Engineer: The target is the Derepression protein from Escherichia coli: MANRKQQRARAEHLHIRSEINRRLFRATRVAQIMHINMLHERTHALSNRYCAAVFSYLAEDLAELQSLINQHR

The starting binder is a 79-residue minibinder: LTKVELLLAKILDIVADLSYEHEDEREGIDPDDFIERIFDLAKEKVDEIVDGDEELEANREEIEEFMEILKEKFKEDAN

Modelled complex:
Amino acid sequence: MANRKQQRARAEHLHIRSEINRRLFRATRVAQIMHINMLHERTHALSNRYCAAVFSYLAEDLAELQSLINQHR
Amino acid sequence: LTKVELLLAKILDIVADLSYEHEDEREGIDPDDFIERIFDLAKEKVDEIVDGDEELEANREEIEEFMEILKEKFKEDAN
């Protein structure tokens, strides 16, 4: 029978792994959509200001993901 | 960046997060229908953000047009 300390540690590990997976999925999807935006058509694509904001946020998210992975090891 | 511009960039994250949360619901339905569902859920979250803010409310039409553009790009990616 698992004690409360083991249950809390297990719950924390599952939460961290889920958060890593979520952030990785999100960053991948954002990059894919921005790729299509830059390639596909042409006029009324997302403006340069919006693209800059999205890429800035993406870079920040990836930096946080890297930090989370480093702490989880 | 303006408050509107920050929200528009954030909407991509909201949609991607919802897609992650609902990935198991994708099997067995048309990808376009799945994306419509995800954007309906995203609209609820965006409305909660907009309803509390005068600047965002003043730009609701732009925000909704942006969401339609994003939806079409997500559908394009899925097909």

Analyst: All structures and binding effects discussed here are computed predictions, not laboratory measurements.

Engineer: What is your verdict on L1H/E5Q in the binder: a help, a hindrance, or neither?

Analyst: A predicted help. The starting design has no reliable placement on the target, whereas this variant does. Binder H1, in the loop before helix 1, rests against target A52 and A53, and binder Q5, on that helix, lies against target R49 and Y50. Since the substitutions come together, this comparison credits neither alone. The variant becomes the template, the best design so far and the one we build on.

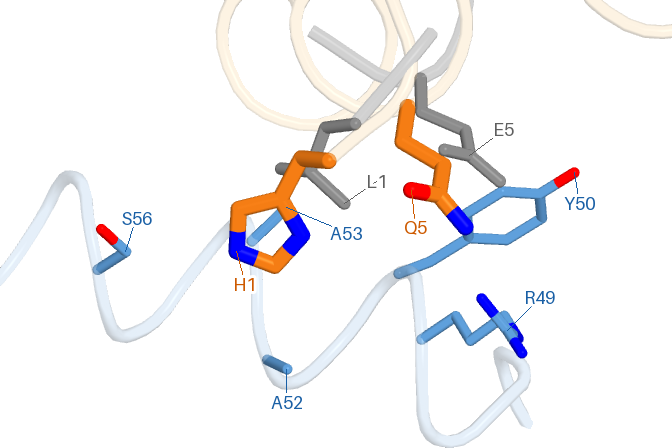
Binder L1H/E5Q beside target R49, Y50, A52, A53 and S56, with old side chains gray, new ones orange and target residues blue. The close-ups each come from a single predicted structure, whose polar contacts are dashed; the text follows the consensus of the predictions, so the two can differ.

Engineer: How does the Y20Q variant bind compared with the template?

Analyst: Far more weakly, according to the prediction. Binder Y20, on helix 1, sits against target N21, R22 and F25. Glutamine has no ring to lay against a phenylalanine or an arginine, which may be why no convincing complex emerges. Y20 stays.

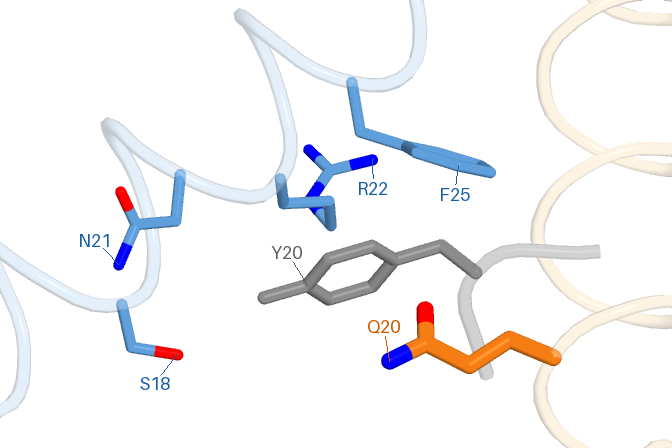
Binder Y20Q with target S18, N21, R22 and F25.

Engineer: Is L6I expected to increase affinity?

Analyst: No, essentially no change is expected. Binder L6, on helix 1, only grazes target Y57, and isoleucine makes no consistent contact. Binder H1 loses target A52 and binder Q5 loses target R49, at no apparent cost. This peripheral position seems to tolerate a similar hydrophobic side chain, but the template keeps L6.

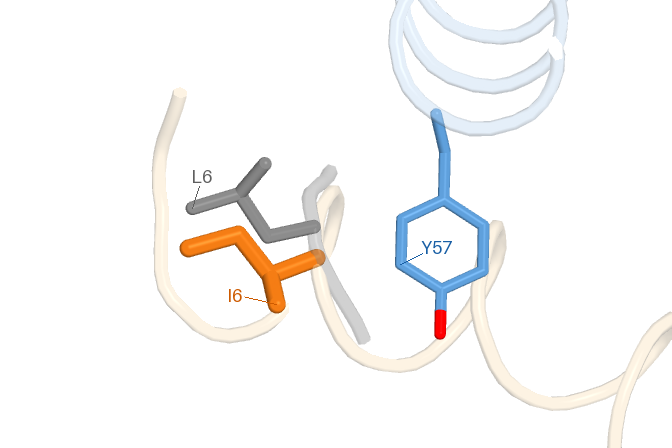
Binder L6I with target Y57.

Engineer: True or false: the Q5F/A9V variant and the template bind about equally.

Analyst: False; the variant is predicted to bind far worse, with no dependable bound arrangement. In the template, binder Q5 meets target R49 and Y50, and binder A9, a helical turn along, fits against target A53, V54 and Y57. Valine may crowd that spot and is less comfortable in a helix, while phenylalanine may be too bulky at position 5. Either or both could be responsible, and neither is kept.

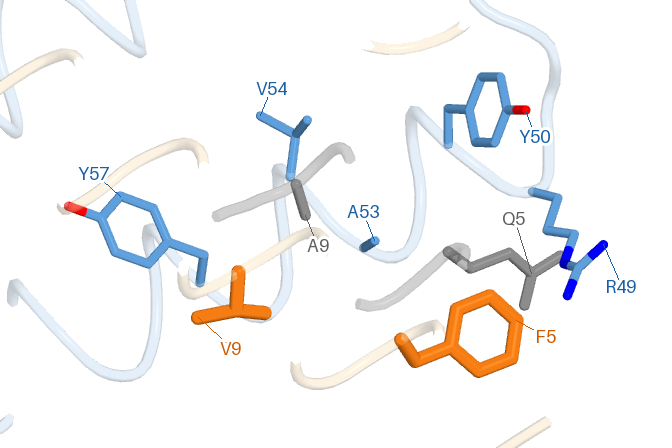
Binder Q5F/A9V with target R49, Y50, A53, V54 and Y57.

Engineer: Does E76I reduce the binder's affinity?

Analyst: No, predicted affinity increases. Binder E76, on helix 3, hydrogen-bonds to target H40, whereas isoleucine packs against target I36, plausibly a more useful hydrophobic pairing. Elsewhere, binder D13 gains a salt bridge to target R26, and binder A16 and K73 gain contact with target R29 and I33 respectively, although binder Q5 loses target R49. That spread suggests the whole binder settles a little differently. E76I joins the template.

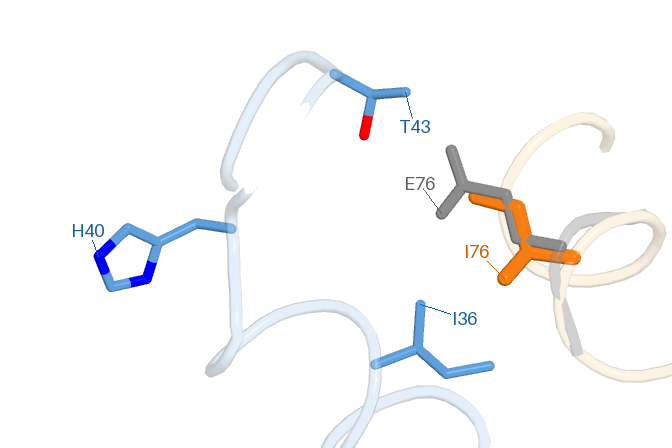
Binder E76I with target I36, H40 and T43.

Engineer: Would you call K73G/D77H a help, a hindrance, or neither?

Analyst: A large hindrance in the prediction, which no longer places the binder with any certainty. On helix 3, binder K73 lies against target I33, I36, N37 and L46, and hydrogen-bonds to target N37, T43 and the backbone of H44. Binder D77 forms a salt bridge with target R29 and touches target I33 and I36. Glycine removes the lysine side chain and can loosen a helix, while histidine removes the negative charge. Their effects cannot be separated here, and both are dropped.

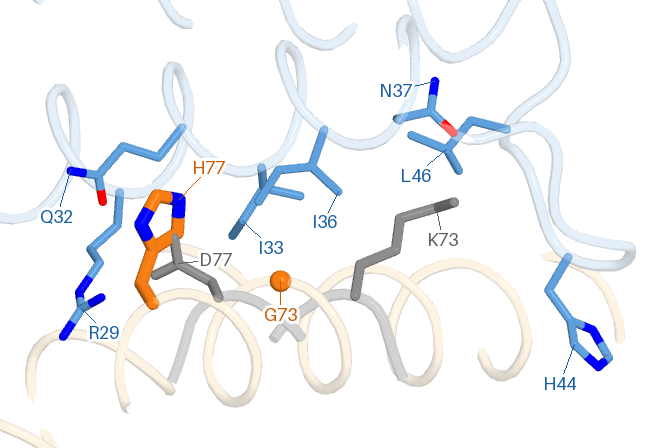
Binder K73G/D77H with target R29, Q32, I33, I36, N37, H44 and L46.

Engineer: Describe how the D17E variant binds relative to the template.

Analyst: It is modelled as binding more weakly, and its position on the target becomes uncertain. Binder D17, on helix 1, forms salt bridges with target R22 and R26. Glutamate keeps the charge but adds a methylene group, so the shorter reach of aspartate probably suits these arginines better. D17 remains.

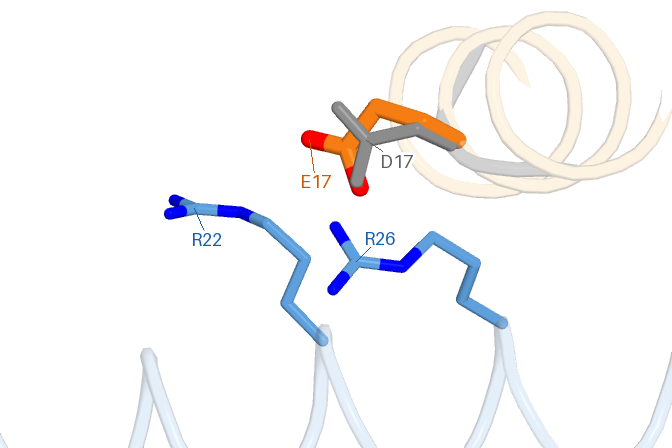
Binder D17E with target R22 and R26.

Engineer: Should we expect E62Y/K73F to increase affinity?

Analyst: No, a large decrease is expected, with no well-defined complex. Binder E62, on helix 3, hydrogen-bonds to target Y50, and tyrosine may not reproduce that geometry. Phenylalanine at binder position 73 is hydrophobic but cannot make lysine's hydrogen bonds to target N37, T43 and H44. That loss is a plausible cause, though neither substitution is isolated. The template is unchanged.

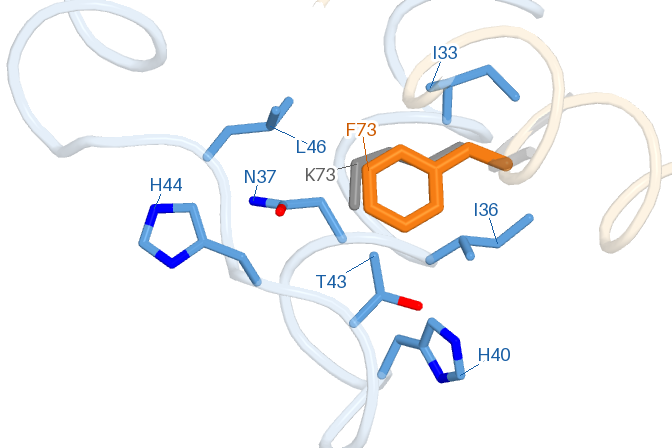
Binder K73F with target I33, I36, N37, H40, T43, H44 and L46.

Engineer: Suppose I claim that the Y20L variant and the template bind about equally. True or false?

Analyst: False; its computed binding is far worse, and it finds no trustworthy docking position. Leucine is hydrophobic, but shorter than tyrosine and not flat. Hydrophobicity alone is apparently not enough for the surface formed by target N21, R22 and F25, so the binder keeps Y20.

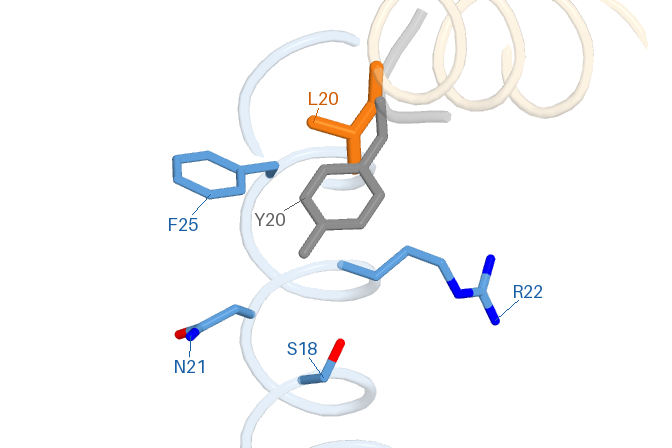
Binder Y20L with target S18, N21, R22 and F25.

Engineer: Does Y20H reduce affinity?

Analyst: Yes, predicted affinity falls sharply, and the binding mode is again unresolved. Histidine offers a ring, but a smaller, more polar one. Taken with glutamine and leucine, this suggests that the patch around target F25 favors the large aromatic face of tyrosine, which stays.

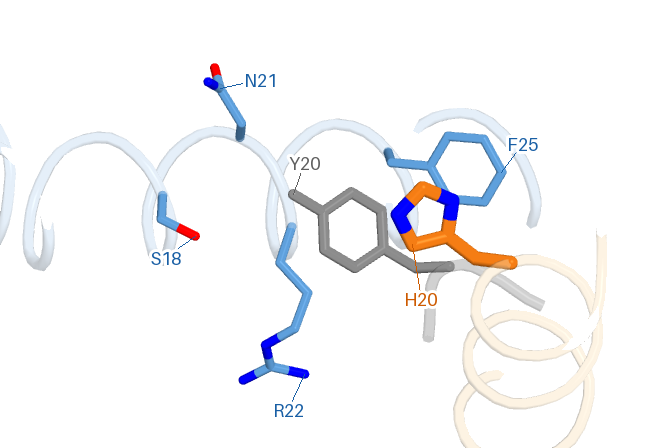
Binder Y20H with target S18, N21, R22 and F25.

Engineer: Your verdict on I76V: does it help, hinder, or do neither?

Analyst: It is predicted to hinder. Valine still touches target I36 and also meets target H40, and binder L6 gains contact with target Y57. However, binder D13 loses its salt bridge to target R26, and binder H1 loses target A52. A side chain one carbon smaller may shift how the binder sits, with costs as far away as helix 1. I76 is retained.

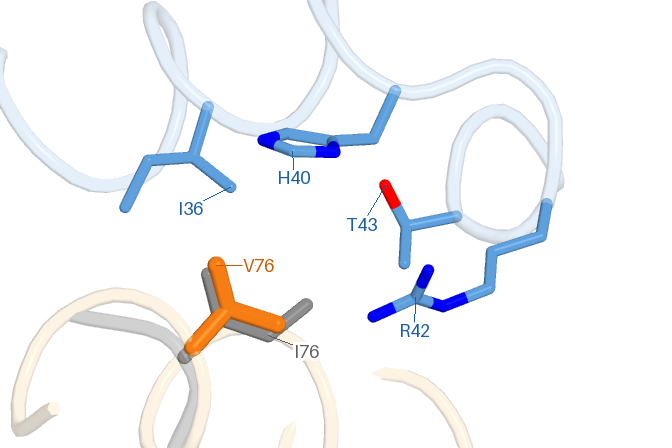
Binder I76V with target I36, H40, R42 and T43.

Engineer: How does the Q5E variant compare with the template?

Analyst: It is predicted to bind more tightly. Binder Q5 touches only target Y50 in this template. Glutamate keeps that contact, lies against target R49 and forms a salt bridge with it. The side chains are similar in size, so charge is the likely reason. Q5E is carried forward, restoring the starting residue. That hints that L1H supplied the benefit in L1H/E5Q, although position 76 has changed since.

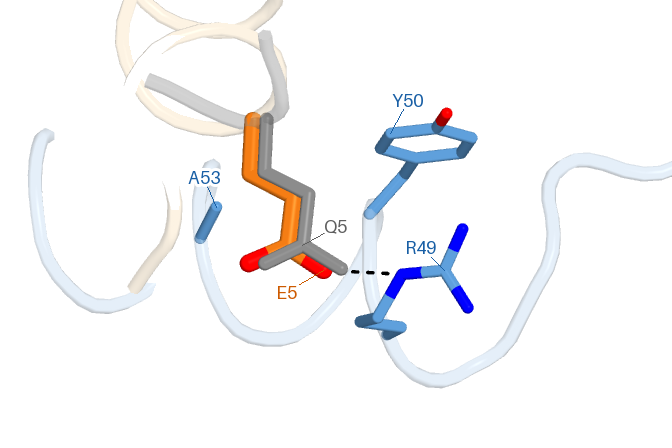
Binder Q5E with target R49, Y50 and A53.

Engineer: Is E72Q expected to raise affinity?

Analyst: No, a decrease is expected. Binder E72, on helix 3, rests on target T43, while glutamine finds no lasting partner. Binder S19 also loses target F25, and binder K73 loses target I36. The glutamate has no modelled salt bridge to the target, so the contacts leave unclear why its charge should matter. E72 stays.

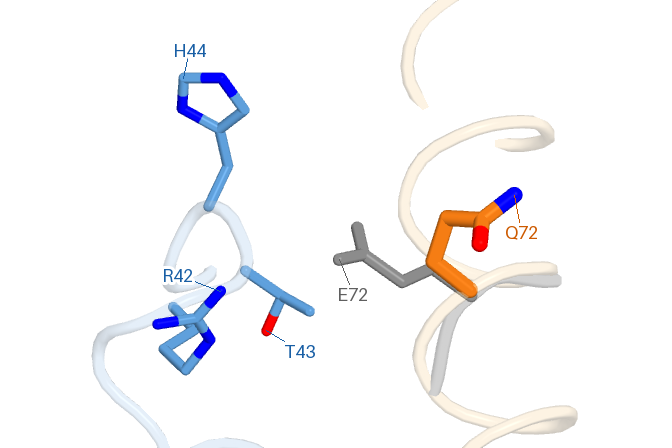
Binder E72Q with target R42, T43 and H44.

Engineer: True or false: the E5A/D17E variant binds about as well as the template.

Analyst: False; it is predicted to bind worse. Alanine at binder position 5 merely brushes target A53, giving up the salt bridge to target R49 and the packing against R49 and Y50. Binder E17 keeps the salt bridges to target R22 and R26 here, so glutamate can be accommodated. Binder I76 gains target H40, but binder S19 and Y20 lose target F25 and N21 respectively. D17E is unfavorable alone in an earlier template, so both substitutions may contribute. Neither is adopted.

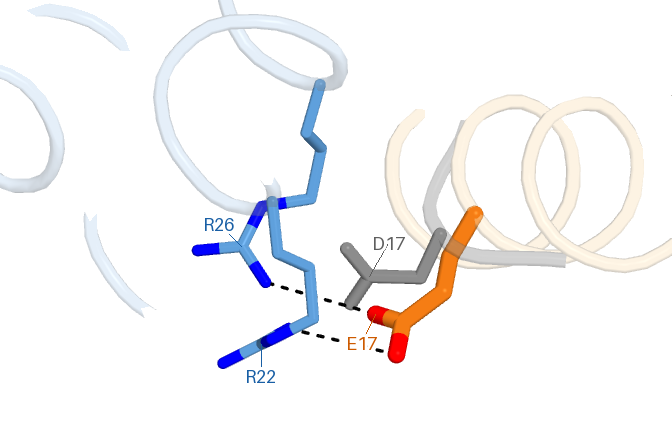
Binder D17E with target R22 and R26.

Engineer: Does F66L lower the binder's affinity?

Analyst: No, computed affinity rises greatly. Binder F66, on helix 3, contacts target L46, whereas leucine lies against target Y50. Binder V4 also gains contact with that tyrosine, though binder S19 loses target F25. The smaller side chain may let helices 1 and 3 close more snugly around target Y50. F66L enters the template.

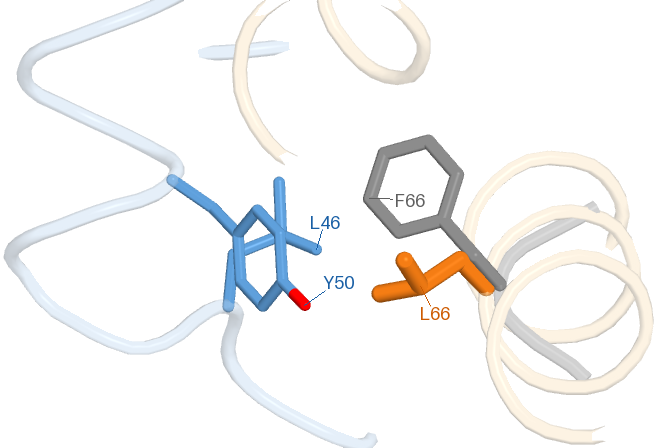
Binder F66L with target L46 and Y50.

Engineer: Is K73E a help, a hindrance, or neither?

Analyst: A predicted hindrance. Glutamate still touches target I36 and N37, but no longer reaches target I33 or L46 and makes none of lysine's hydrogen bonds. Binder K10 also loses target Y57, and binder I76 loses target T43. The site probably favors lysine's long hydrocarbon stem and hydrogen-donating tip, so K73 stays.

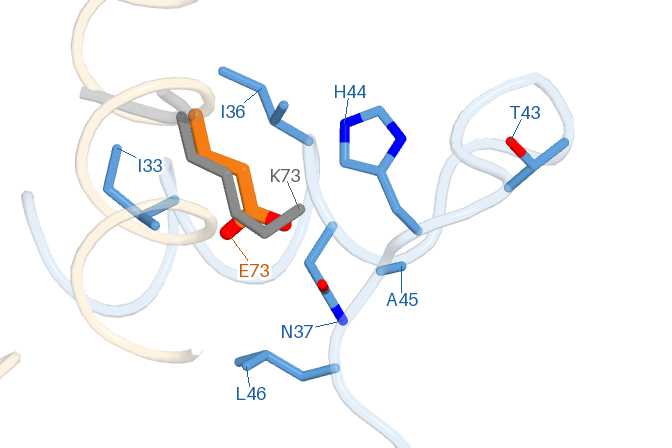
Binder K73E with target I33, I36, N37, T43, H44, A45 and L46.

Engineer: Which design ranks highest overall?

Analyst: The one carrying L1H/F66L/E76I relative to the start. It has a confidently modelled interface and is predicted to bind far better than the starting design.

Its sequence is: HTKVELLLAKILDIVADLSYEHEDEREGIDPDDFIERIFDLAKEKVDEIVDGDEELEANREEIEELMEILKEKFKIDAN

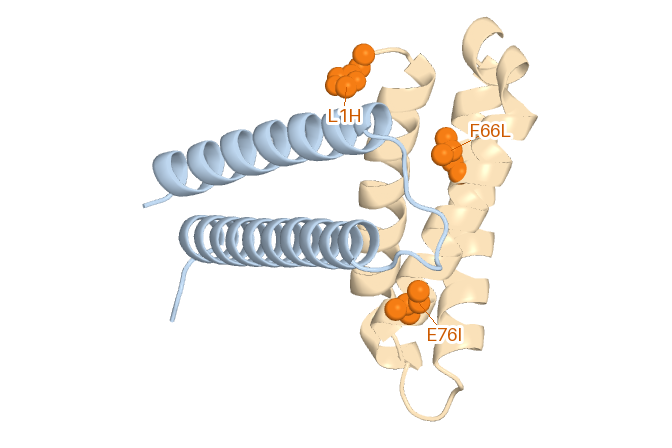
The final complex, with the target pale blue, the binder pale orange and the side chains that differ from the start as orange spheres.

Engineer: What does this target want from a binder?

Analyst: The predictions favor a hydrophobic face on helices 1 and 3, with acidic side chains placed to meet the target's arginines. Binder E5 pairs with target R49, binder D13 with target R26, binder D17 with target R22 and R26, and binder D77 with target R29.

Around target Y50, they favor leucine over phenylalanine at binder position 66, alongside binder V4, L8 and a hydrogen bond from E62. Binder H1 covers target A52 and A53, and the small binder A9 fits against target V54 and Y57. Binder L12, I69 and F74 add hydrophobic contacts, although no variant tests them. The clearest further preferences in the binder are tyrosine at 20 against target F25, lysine at 73 for both packing and hydrogen bonds, and isoleucine at 76 against target I36.

The predictions argue against smaller side chains at binder position 20, lengthening the acid at 17, neutralizing 5 or 72, reversing the charge at 73, and using valine or glutamate at 76. Added bulk at 9 and loss of the acids at 62 or 77 also look risky, though that evidence comes only from paired substitutions.